Tuning an antibody Fv against a hydrogenase chaperone

A loop phenylalanine, surrounded by side chains from both antibody chains, marks this site on the target, a HypC/HybG/HupF family hydrogenase formation chaperone from Pseudomonadota.

Target sequence: MCLGVPMRITEIEGFNARCEARGIERKASLFLLQHENLQVGDMVMIHVGHAIQKMTEEEAQTAWDLYDEMFEAEAAEREAAAQAGDHVGAGHARDRAKG

Starting Fv: VH: QVELVQSGAEVKKPGESLKISCKGSGYDFDDLLIGWVRQAPGKGLEWMGIILVYNSVTRYSPSFQGQVTISADKSISTAYLQWSSLKASDTAMYYCARLLLTEDNLFFAYWGQGTLVTVSS VL: DIALTQPASVSGSPGQSITISCTGTSSNIGGYNGVSWYQQHPGKAPKLMIYEDSKRPSGVSNRFSGSKSGNTASLTISGLQAEDEADYYCSSIDEILSEFVFGGGTKLTVL

Backbone model:
């Protein structure tokens, strides 16, 4: 399952953009959002290489805060599983799928 | 393997409504960008619009804006093209296609078999 | 006016090479988005033959090649075979109008 990722437009060439978030740069198509008059500096949600929604700075930060909470919860589960396995030496962490 | 299966041929009268479907299989439908393309008898190809199934964001060709509705139901991996009031000039073959995005290219990679719509008195 | 110009028809003999042209403007063929080519046999859906000006999808014979110079794209079919007889369409995105545009199609006859 792939969630949308908030990114900032840093370059536009035709309907193609370069976008950045957290030091990672990606190409994206702006074709679906032509009517939004997107500009360099705008925040967009990216899904499978497409800009699918224009975002405010606050909306983008809220989305990233949610992702950070999910990553922290997954890390805590892995640490708990690893600690539970230490006593037996044969145990190993079991990832729990989040739906 | 990518498959798009369209609903069957339709014979309609002017003024009637119609909704035709394009069902996807063999991949994650939420990631699909689906386009509709018209081909009038003996004529070439015309794009009508595209939809991203993930959030139903839709882009119409100006020639078809307000003329048709494009929608999707991701729970059954299906995209739709519909008219509220058909005209004789809507007689054509209608294709759905999956678009792919590669680097700087957006193109119609995989095509359904087509749905023939005939509108006549 | 978004019209990509293709010849209405071309023909060649088995084993020969032919080229189908597709001419547009700097806002479509000559722009940043690549040109794609589609083959359509009578009564069948189109099939992608070329994308990004010159790339072939998996399963398309290397007898098909694409190129672009300025505002004109070309599809070249070498070693013509009877099954190549079909209609061929070029396509691009017009960046000013924000539309997909298709050529009018070229009927290829193999004599």
């Amino acid at each position: 399952m792939c969630l949308g990722v908030p990114m900032r437009i840093t370059e536009i060439e035709g309907f193609n953009a370069r976008c950045e978030a957290r030091g990672i740069e990606r190409k994206a198509s702006l074709f679906l959002l032509q009517h939004e008059n997107l500009q360099v500096g705008d925040m967009v949600m990216i899904h499978v290489g497409h800009a699918i929604q224009k975002m405010t700075e606050e909306e983008a930060q809220t989305a990233w805060d949610l992702y950070d909470e999910m990553f922290e919860a997954e890390a805590a589960e892995r640490e708990a599983a690893a600690q539970a396995g230490d006593h037996v030496g044969a145990g190993h962490a079991r990832d729990r799928a989040k739906g | 393997q990518v498959e798009l299966v369209q609903s069957g041929a339709e014979v309609k009268k002017p003024g009637e409504s119609l909704k035709i479907s394009c069902k996807g299989s063999g991949y994650d439908f939420d990631d699909l960008l689906i386009g509709w393309v018209r081909q009038a008898p003996g004529k070439g190809l015309e794009w009508m619009g595209i939809i991203l199934v993930y959030n139903s964001v839709t882009r119409y060709s100006p020639s078809f804006q307000g003329q048709v509705t494009i929608s999707a139901d991701k729970s059954i991996s299906t995209a739709y093209l519909q008219w509220s009031s058909l005209k004789a000039s809507d007689t054509a073959m209608y294709y759905c296609a999956r678009l792919l995005l590669t680097e700087d290219n957006l193109f119609f990679a995989y095509w359904g078999q087509g749905t023939l719509v005939t509108v006549s008195s | 006016d978004i019209a990509l110009t293709q010849p209405a028809s071309v023909s060649g003999s088995p084993g020969q090479s032919i080229t189908i042209s597709c001419t547009g403007t700097s806002s479509n063929i000559g722009g940043y988005n690549g040109v794609s080519w589609y083959q359509q046999h009578p009564g069948k859906a189109p099939k992608l033959m070329i994308y990004e000006d010159s790339k072939r999808p998996s399963g398309v014979s290397n007898r098909f090649s694409g190129s672009k110079s300025g505002n004109t794209a070309s599809l070249t079919i070498s070693g013509l075979q009877a099954e190549d007889e079909a209609d061929y369409y070029c396509s691009s995105i017009d960046e000013i109008l924000s539309e997909f545009v298709f050529g009018g199609g070229t009927k290829l006859t193999v004599l």

Every structure and binding outcome here is computed, not measured. Antibody residues are labelled HC (heavy chain) or LC (light chain), and unlabelled residues belong to the target. Numbering runs sequentially along each chain. Each trial modifies the reference, the best design so far, and is compared with it.

Trial 1. Problem: HC Leu101 rests on Ser29, Gly49 and His50, while HC Asp104 grazes Asn16. Does HC p.Leu101Gln + HC p.Asp104Gln, in CDR-H3, compromise recognition of the target? Solution: Yes, predicted recognition is compromised. HC Gln101 hydrogen-bonds to His50 but leaves Gly49, and HC Gln104 finds no lasting partner. Removing a negative charge near Lys27 may be the cost, though neither substitution is isolated.

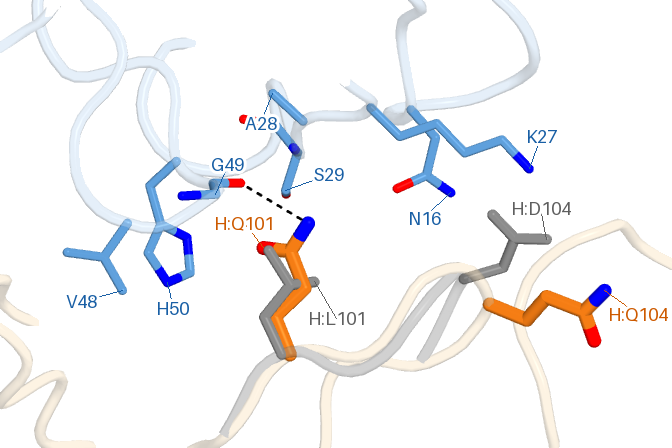
HC p.Leu101Gln + HC p.Asp104Gln near Asn16, Ser29 and His50, with old side chains gray, new ones orange and target residues blue. These views use one predicted model apiece and draw its polar contacts as dashes; the text follows the consensus of the predictions, so the two can differ.

Trial 2. Problem: HC Tyr54 in CDR-H2 lies against His47 and Ile52; LC Asn33 in CDR-L1 brushes Phe15 and Asn16. Predict the direction in which HC p.Tyr54Trp + LC p.Asn33Val shifts affinity. Solution: Neither direction; affinity is likely unchanged. Tryptophan adds Met1 and valine settles on Phe15, but losses elsewhere, including the hydrogen bond from LC Tyr32 to Glu13, may offset this.

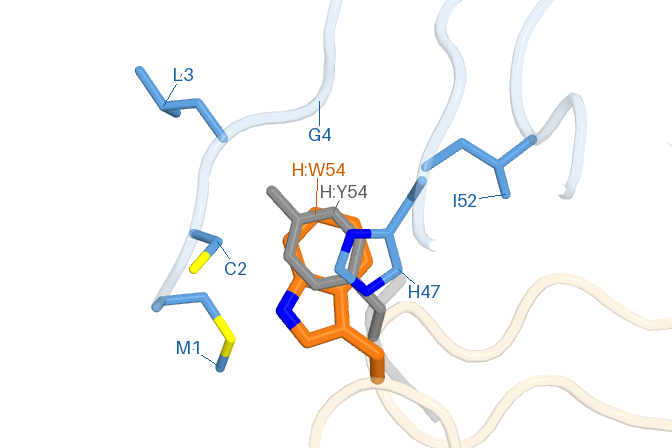
HC p.Tyr54Trp beside Met1, His47 and Ile52.

Trial 3. Problem: HC Asp31 in CDR-H1 leans on Val48. With HC p.Asp31Arg, would the binder hold the target more firmly? Solution: No, less firmly, as modelled. Arginine still meets Val48, so the contacts do not explain why this charge reversal fares worse.

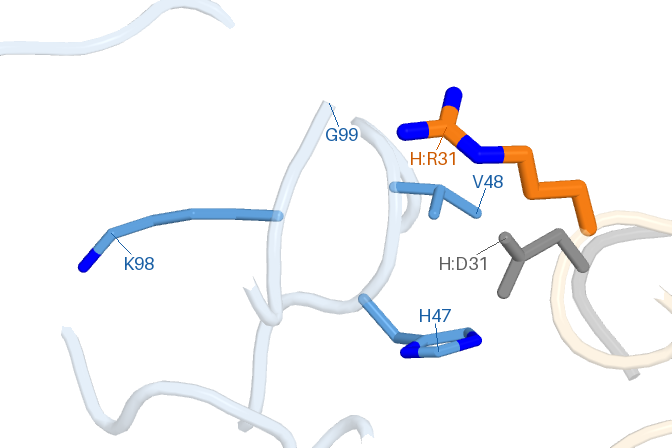
HC p.Asp31Arg near His47, Val48 and Lys98.

Trial 4. Problem: HC Leu101 covers Ser29, Gly49 and His50, and HC Asp104 just reaches Asn16. Does HC p.Leu101Val + HC p.Asp104Arg compromise recognition? Solution: Yes, computed recognition suffers. The shorter valine loses Gly49, and arginine only skims Asn16. As in trial 1, the missing acid is a possible but unproven cause.

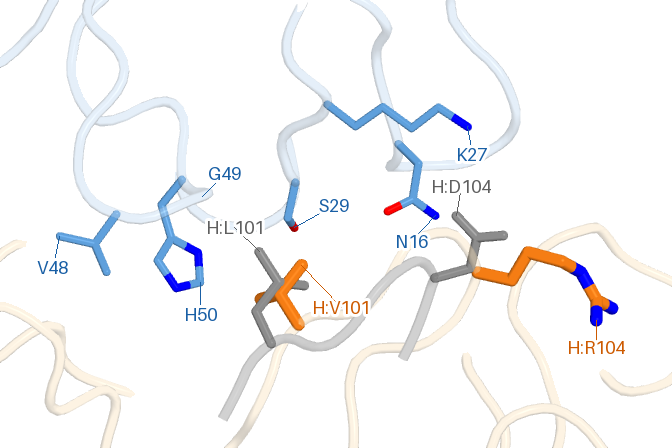
HC p.Leu101Val + HC p.Asp104Arg near Asn16, Lys27, Ser29 and His50.

Trial 5. Problem: HC Asn55 in CDR-H2 touches Ile52 and hydrogen-bonds to its backbone. Predict the direction in which HC p.Asn55Tyr shifts affinity. Solution: Upward; predicted affinity rises, and this becomes the reference. Tyrosine lies against His47 and Ile52, taking over from HC Tyr54, and hydrogen-bonds to His47 and the Gly4 backbone. A polar link to the histidine plausibly helps.

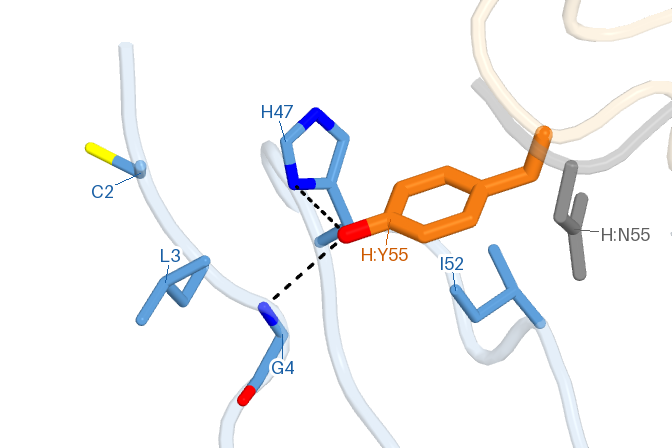
HC p.Asn55Tyr beside Gly4, His47 and Ile52.

Trial 6. Problem: HC Asp30 in CDR-H1 touches His47 and makes a backbone hydrogen bond to it; HC Leu52 in CDR-H2 meets Leu32. With HC p.Asp30Ser + HC p.Leu52Trp, would the binder hold on more firmly? Solution: No, it is predicted to hold far less firmly. Serine nearly lets go of His47, while tryptophan spreads across Leu32, His47, Val48, His50 and Ile52. Crowding by the large ring, the lost hydrogen bond or both could be responsible.

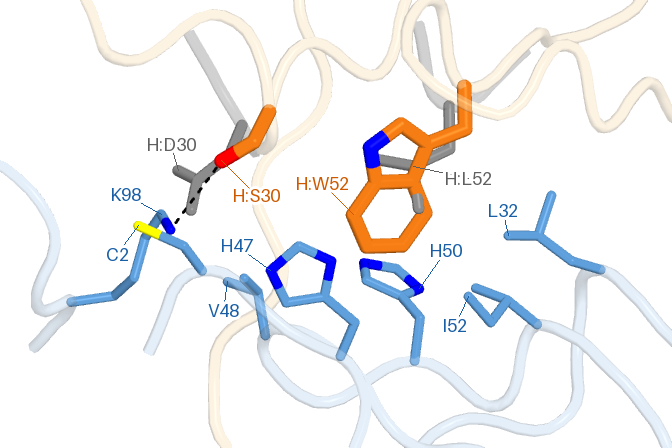
HC p.Asp30Ser + HC p.Leu52Trp among Leu32, His47, His50 and Ile52.

Trial 7. Problem: HC Tyr54 now only brushes Met1 and His47. Does HC p.Tyr54Phe compromise recognition? Solution: No, predicted recognition is unaffected, and the reference stands. Phenylalanine makes similarly faint contact, with Cys2 and His47, suggesting that the hydroxyl contributes little.

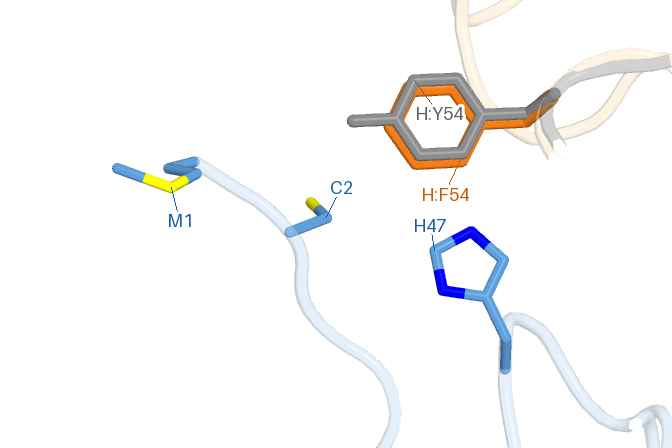
HC p.Tyr54Phe near Met1, Cys2 and His47.

Trial 8. Problem: LC Asn33 now rests against Phe15. Which way does LC p.Asn33Asp shift affinity? Solution: Upward; affinity is expected to rise, and the substitution is kept. Aspartate has no stable target contact, but LC Tyr32 now meets Phe15 and HC Glu103 meets Lys27. The benefit appears indirect, and the contacts leave its cause uncertain.

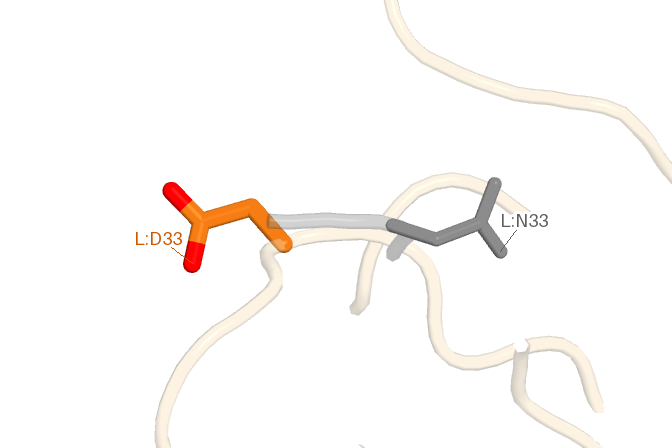
LC p.Asn33Asp, with the old binder laid onto the new pose and no target residue close enough to draw.

Trial 9. Problem: HC Arg59 in CDR-H2 lies along Phe31, Leu32 and Gln34 and hydrogen-bonds to the Phe31 backbone. With HC p.Arg59Phe, would the binder hold on more firmly? Solution: No, far less firmly in the prediction. Phenylalanine retains only Leu32, the binder shifts, and HC Asp30 and HC Asp31 lose His47 and Val48. The ring cannot donate arginine's hydrogen bond, which probably helps position the antibody.

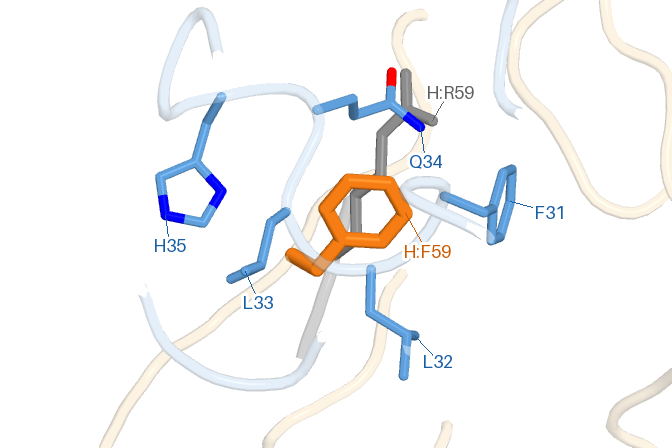
HC p.Arg59Phe beside Phe31, Leu32 and Gln34.

Trial 10. Problem: HC Tyr54 grazes Cys2; HC Tyr55 contacts His47 and Ile52 and hydrogen-bonds to His47 and the Cys2 backbone. Does HC p.Tyr54Phe + HC p.Tyr55Asp compromise recognition? Solution: No, predicted recognition improves, and both substitutions join the reference. Aspartate preserves the His47 bond and Ile52 contact, phenylalanine settles against Met1 and His47, and HC Leu52 gains Val48. A compact acid may suit the histidine while leaving its neighbours more room.

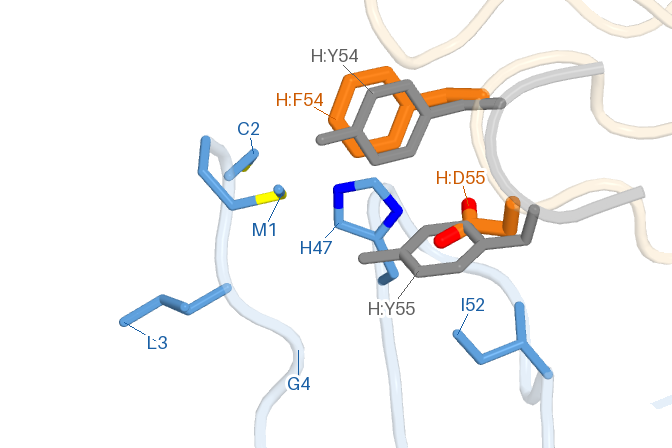
HC p.Tyr54Phe + HC p.Tyr55Asp near Met1, Cys2, His47 and Ile52.

Trial 11. Problem: HC Arg59 still spans Phe31, Leu32 and Gln34, bonded to the Phe31 backbone. Predict the direction in which HC p.Arg59Glu shifts affinity. Solution: Downward; computed affinity drops. Glutamate keeps Leu32 and hydrogen-bonds to His35 but gives up Phe31 and Gln34, and HC Glu103 loses its salt bridge to Lys27. Both replacements forfeit the Phe31 bond, strengthening the inference that it matters.

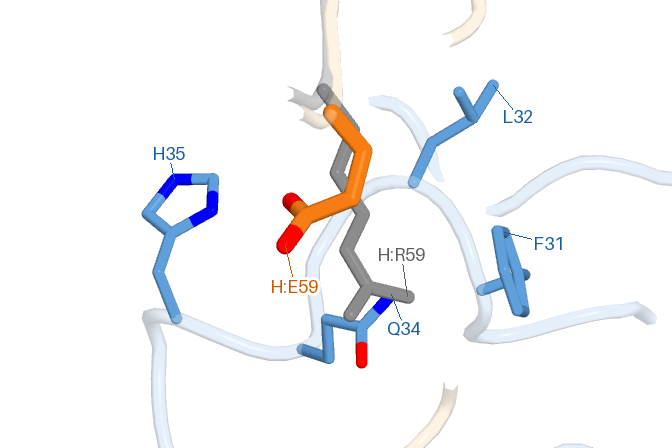
HC p.Arg59Glu beside Phe31, Leu32, Gln34 and His35.

Trial 12. Problem: HC Asp104 now forms a salt bridge with Lys27, and its backbone hydrogen-bonds to Asn16. With HC p.Asp104Glu, would the binder hold on more firmly? Solution: No, it is expected to hold about as firmly, so aspartate stays. Glutamate preserves both interactions, suggesting that charge matters more here than length.

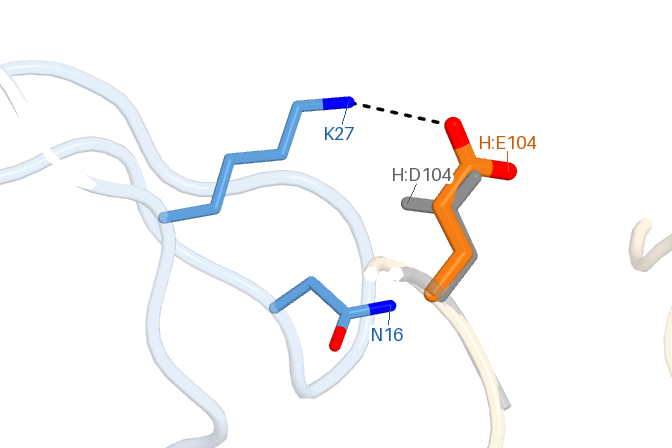
HC p.Asp104Glu with Asn16 and Lys27.

Trial 13. Problem: HC Thr58 in CDR-H2 skims Leu32, and HC Leu101 covers Ser29, Gly49 and His50. Does HC p.Thr58Val + HC p.Leu101Gln compromise recognition? Solution: No, modelled recognition is unaffected, and neither is kept. Valine remains marginal, while glutamine trades Ser29 for hydrogen bonds to His50 and the Gly49 backbone, apparently an even exchange. This points toward HC p.Asp104Gln as the liability in trial 1, although the reference has since changed.

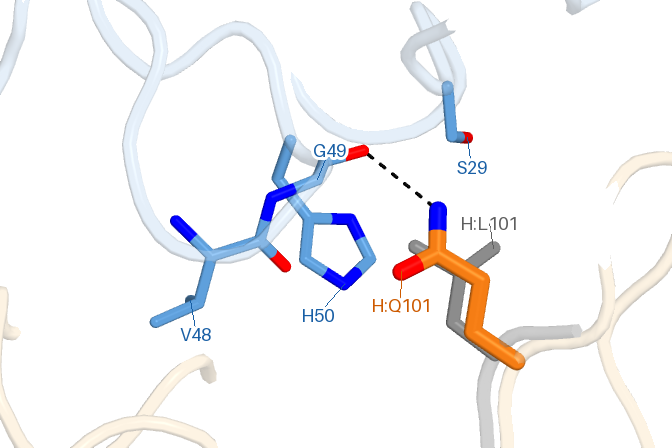
HC p.Leu101Gln beside Ser29, Gly49 and His50.

Trial 14. Problem: LC Leu97 in CDR-L3 scarcely reaches Gln34. Which way does LC p.Leu97Ile shift affinity? Solution: Neither way; predicted affinity is about the same, and leucine stays. Isoleucine is equally peripheral, so its different branching probably has little to act on.

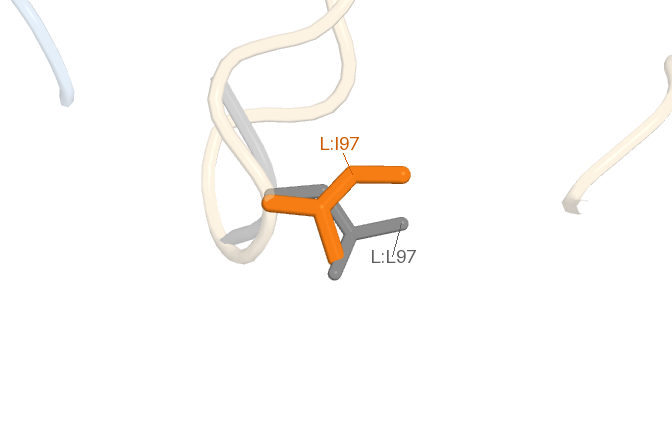
LC p.Leu97Ile, with no target residue near enough to draw.

Trial 15. Problem: HC Leu52 nestles against Leu32, Val48 and His50; HC Asp55 touches His47 and Ile52 and hydrogen-bonds to His47. With HC p.Leu52Asp + HC p.Asp55Pro, would the binder hold on more firmly? Solution: No, far less firmly, as computed. HC Asp52 hydrogen-bonds to His47 and His50 but abandons Leu32 and Val48, and proline keeps only Ile52. Burying a charge beside hydrophobic residues may be costly, as may proline's rigidity and lack of a polar side chain.

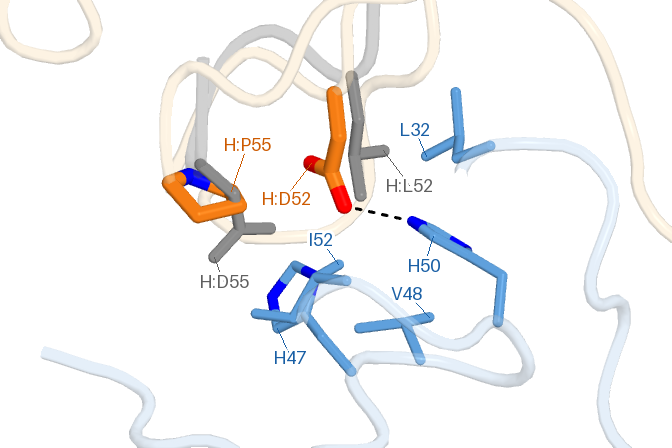
HC p.Leu52Asp + HC p.Asp55Pro among Leu32, His47, Val48, His50 and Ile52.

Trial 16. Problem: HC Asp30 touches and hydrogen-bonds to His47, and LC Ile93 in CDR-L3 contacts Phe15 and Phe31. Does HC p.Asp30Tyr + LC p.Ile93Leu compromise recognition? Solution: Yes, predicted recognition is compromised. Tyrosine leaves His47 for Met1 and Cys2, while leucine retains both phenylalanines. The lost His47 bond seems the likelier cause, though neither substitution is tested alone.

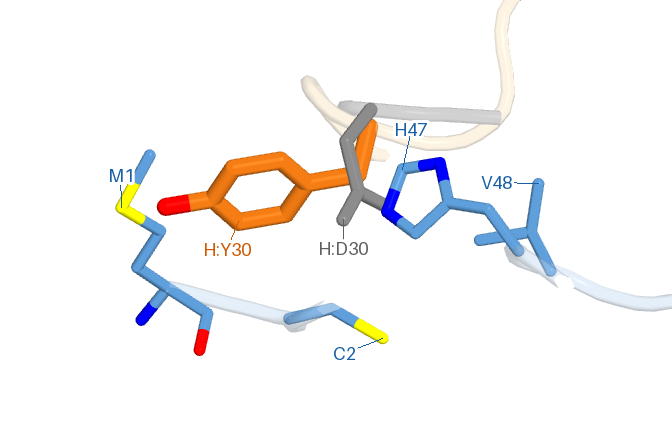
HC p.Asp30Tyr near Met1, Cys2 and His47.

Trial 17. Problem: HC Phe54 rests on Met1 and His47. Predict the direction in which HC p.Phe54Tyr shifts affinity. Solution: Neither direction; modelled affinity is about unchanged, and phenylalanine stays. Tyrosine keeps His47 and loses Met1. Since either ring serves, the gain in trial 10 probably comes from HC p.Tyr55Asp.

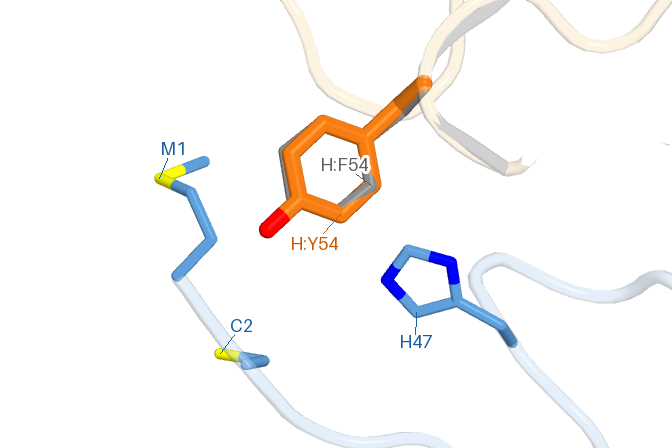
HC p.Phe54Tyr beside Met1, Cys2 and His47.

The best design is the reference from trial 10, predicted to bind far better than the start. Its net changes are HC p.Tyr54Phe + HC p.Asn55Asp + LC p.Asn33Asp.

Final Fv: VH: QVELVQSGAEVKKPGESLKISCKGSGYDFDDLLIGWVRQAPGKGLEWMGIILVFDSVTRYSPSFQGQVTISADKSISTAYLQWSSLKASDTAMYYCARLLLTEDNLFFAYWGQGTLVTVSS VL: DIALTQPASVSGSPGQSITISCTGTSSNIGGYDGVSWYQQHPGKAPKLMIYEDSKRPSGVSNRFSGSKSGNTASLTISGLQAEDEADYYCSSIDEILSEFVFGGGTKLTVL

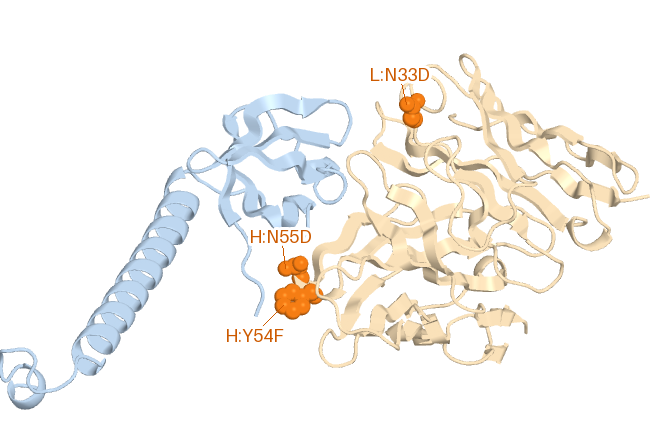
The final complex, with the target pale blue, the binder pale orange and side chains that differ from the start as orange spheres.

The predictions favor a binder that encloses Phe31 and Leu32 in nonpolar side chains and offers acids to His47 and Lys27. Around Phe31 sit HC Trp47, HC Ile50, HC Leu106, LC Ile93 and LC Phe100, mostly untested, with HC Arg59 bonding to its backbone. HC Leu52 supplies a medium-sized hydrophobic group against Leu32 and Val48. HC Asp30 and HC Asp55 hydrogen-bond to His47, while HC Glu103 and either acid at HC 104 pair with Lys27. Aspartate is also favored at HC 31 and LC 33, for less clear reasons.

There appears to be latitude among aromatics at HC 54, for glutamine at HC 101 and for isoleucine at LC 97. The predictions disfavor replacing HC Arg59 or placing arginine at HC 31. On the weaker evidence of paired substitutions, they also disfavor bulk or charge at HC 52, proline at HC 55, and losing the acid at HC 30 or HC 104.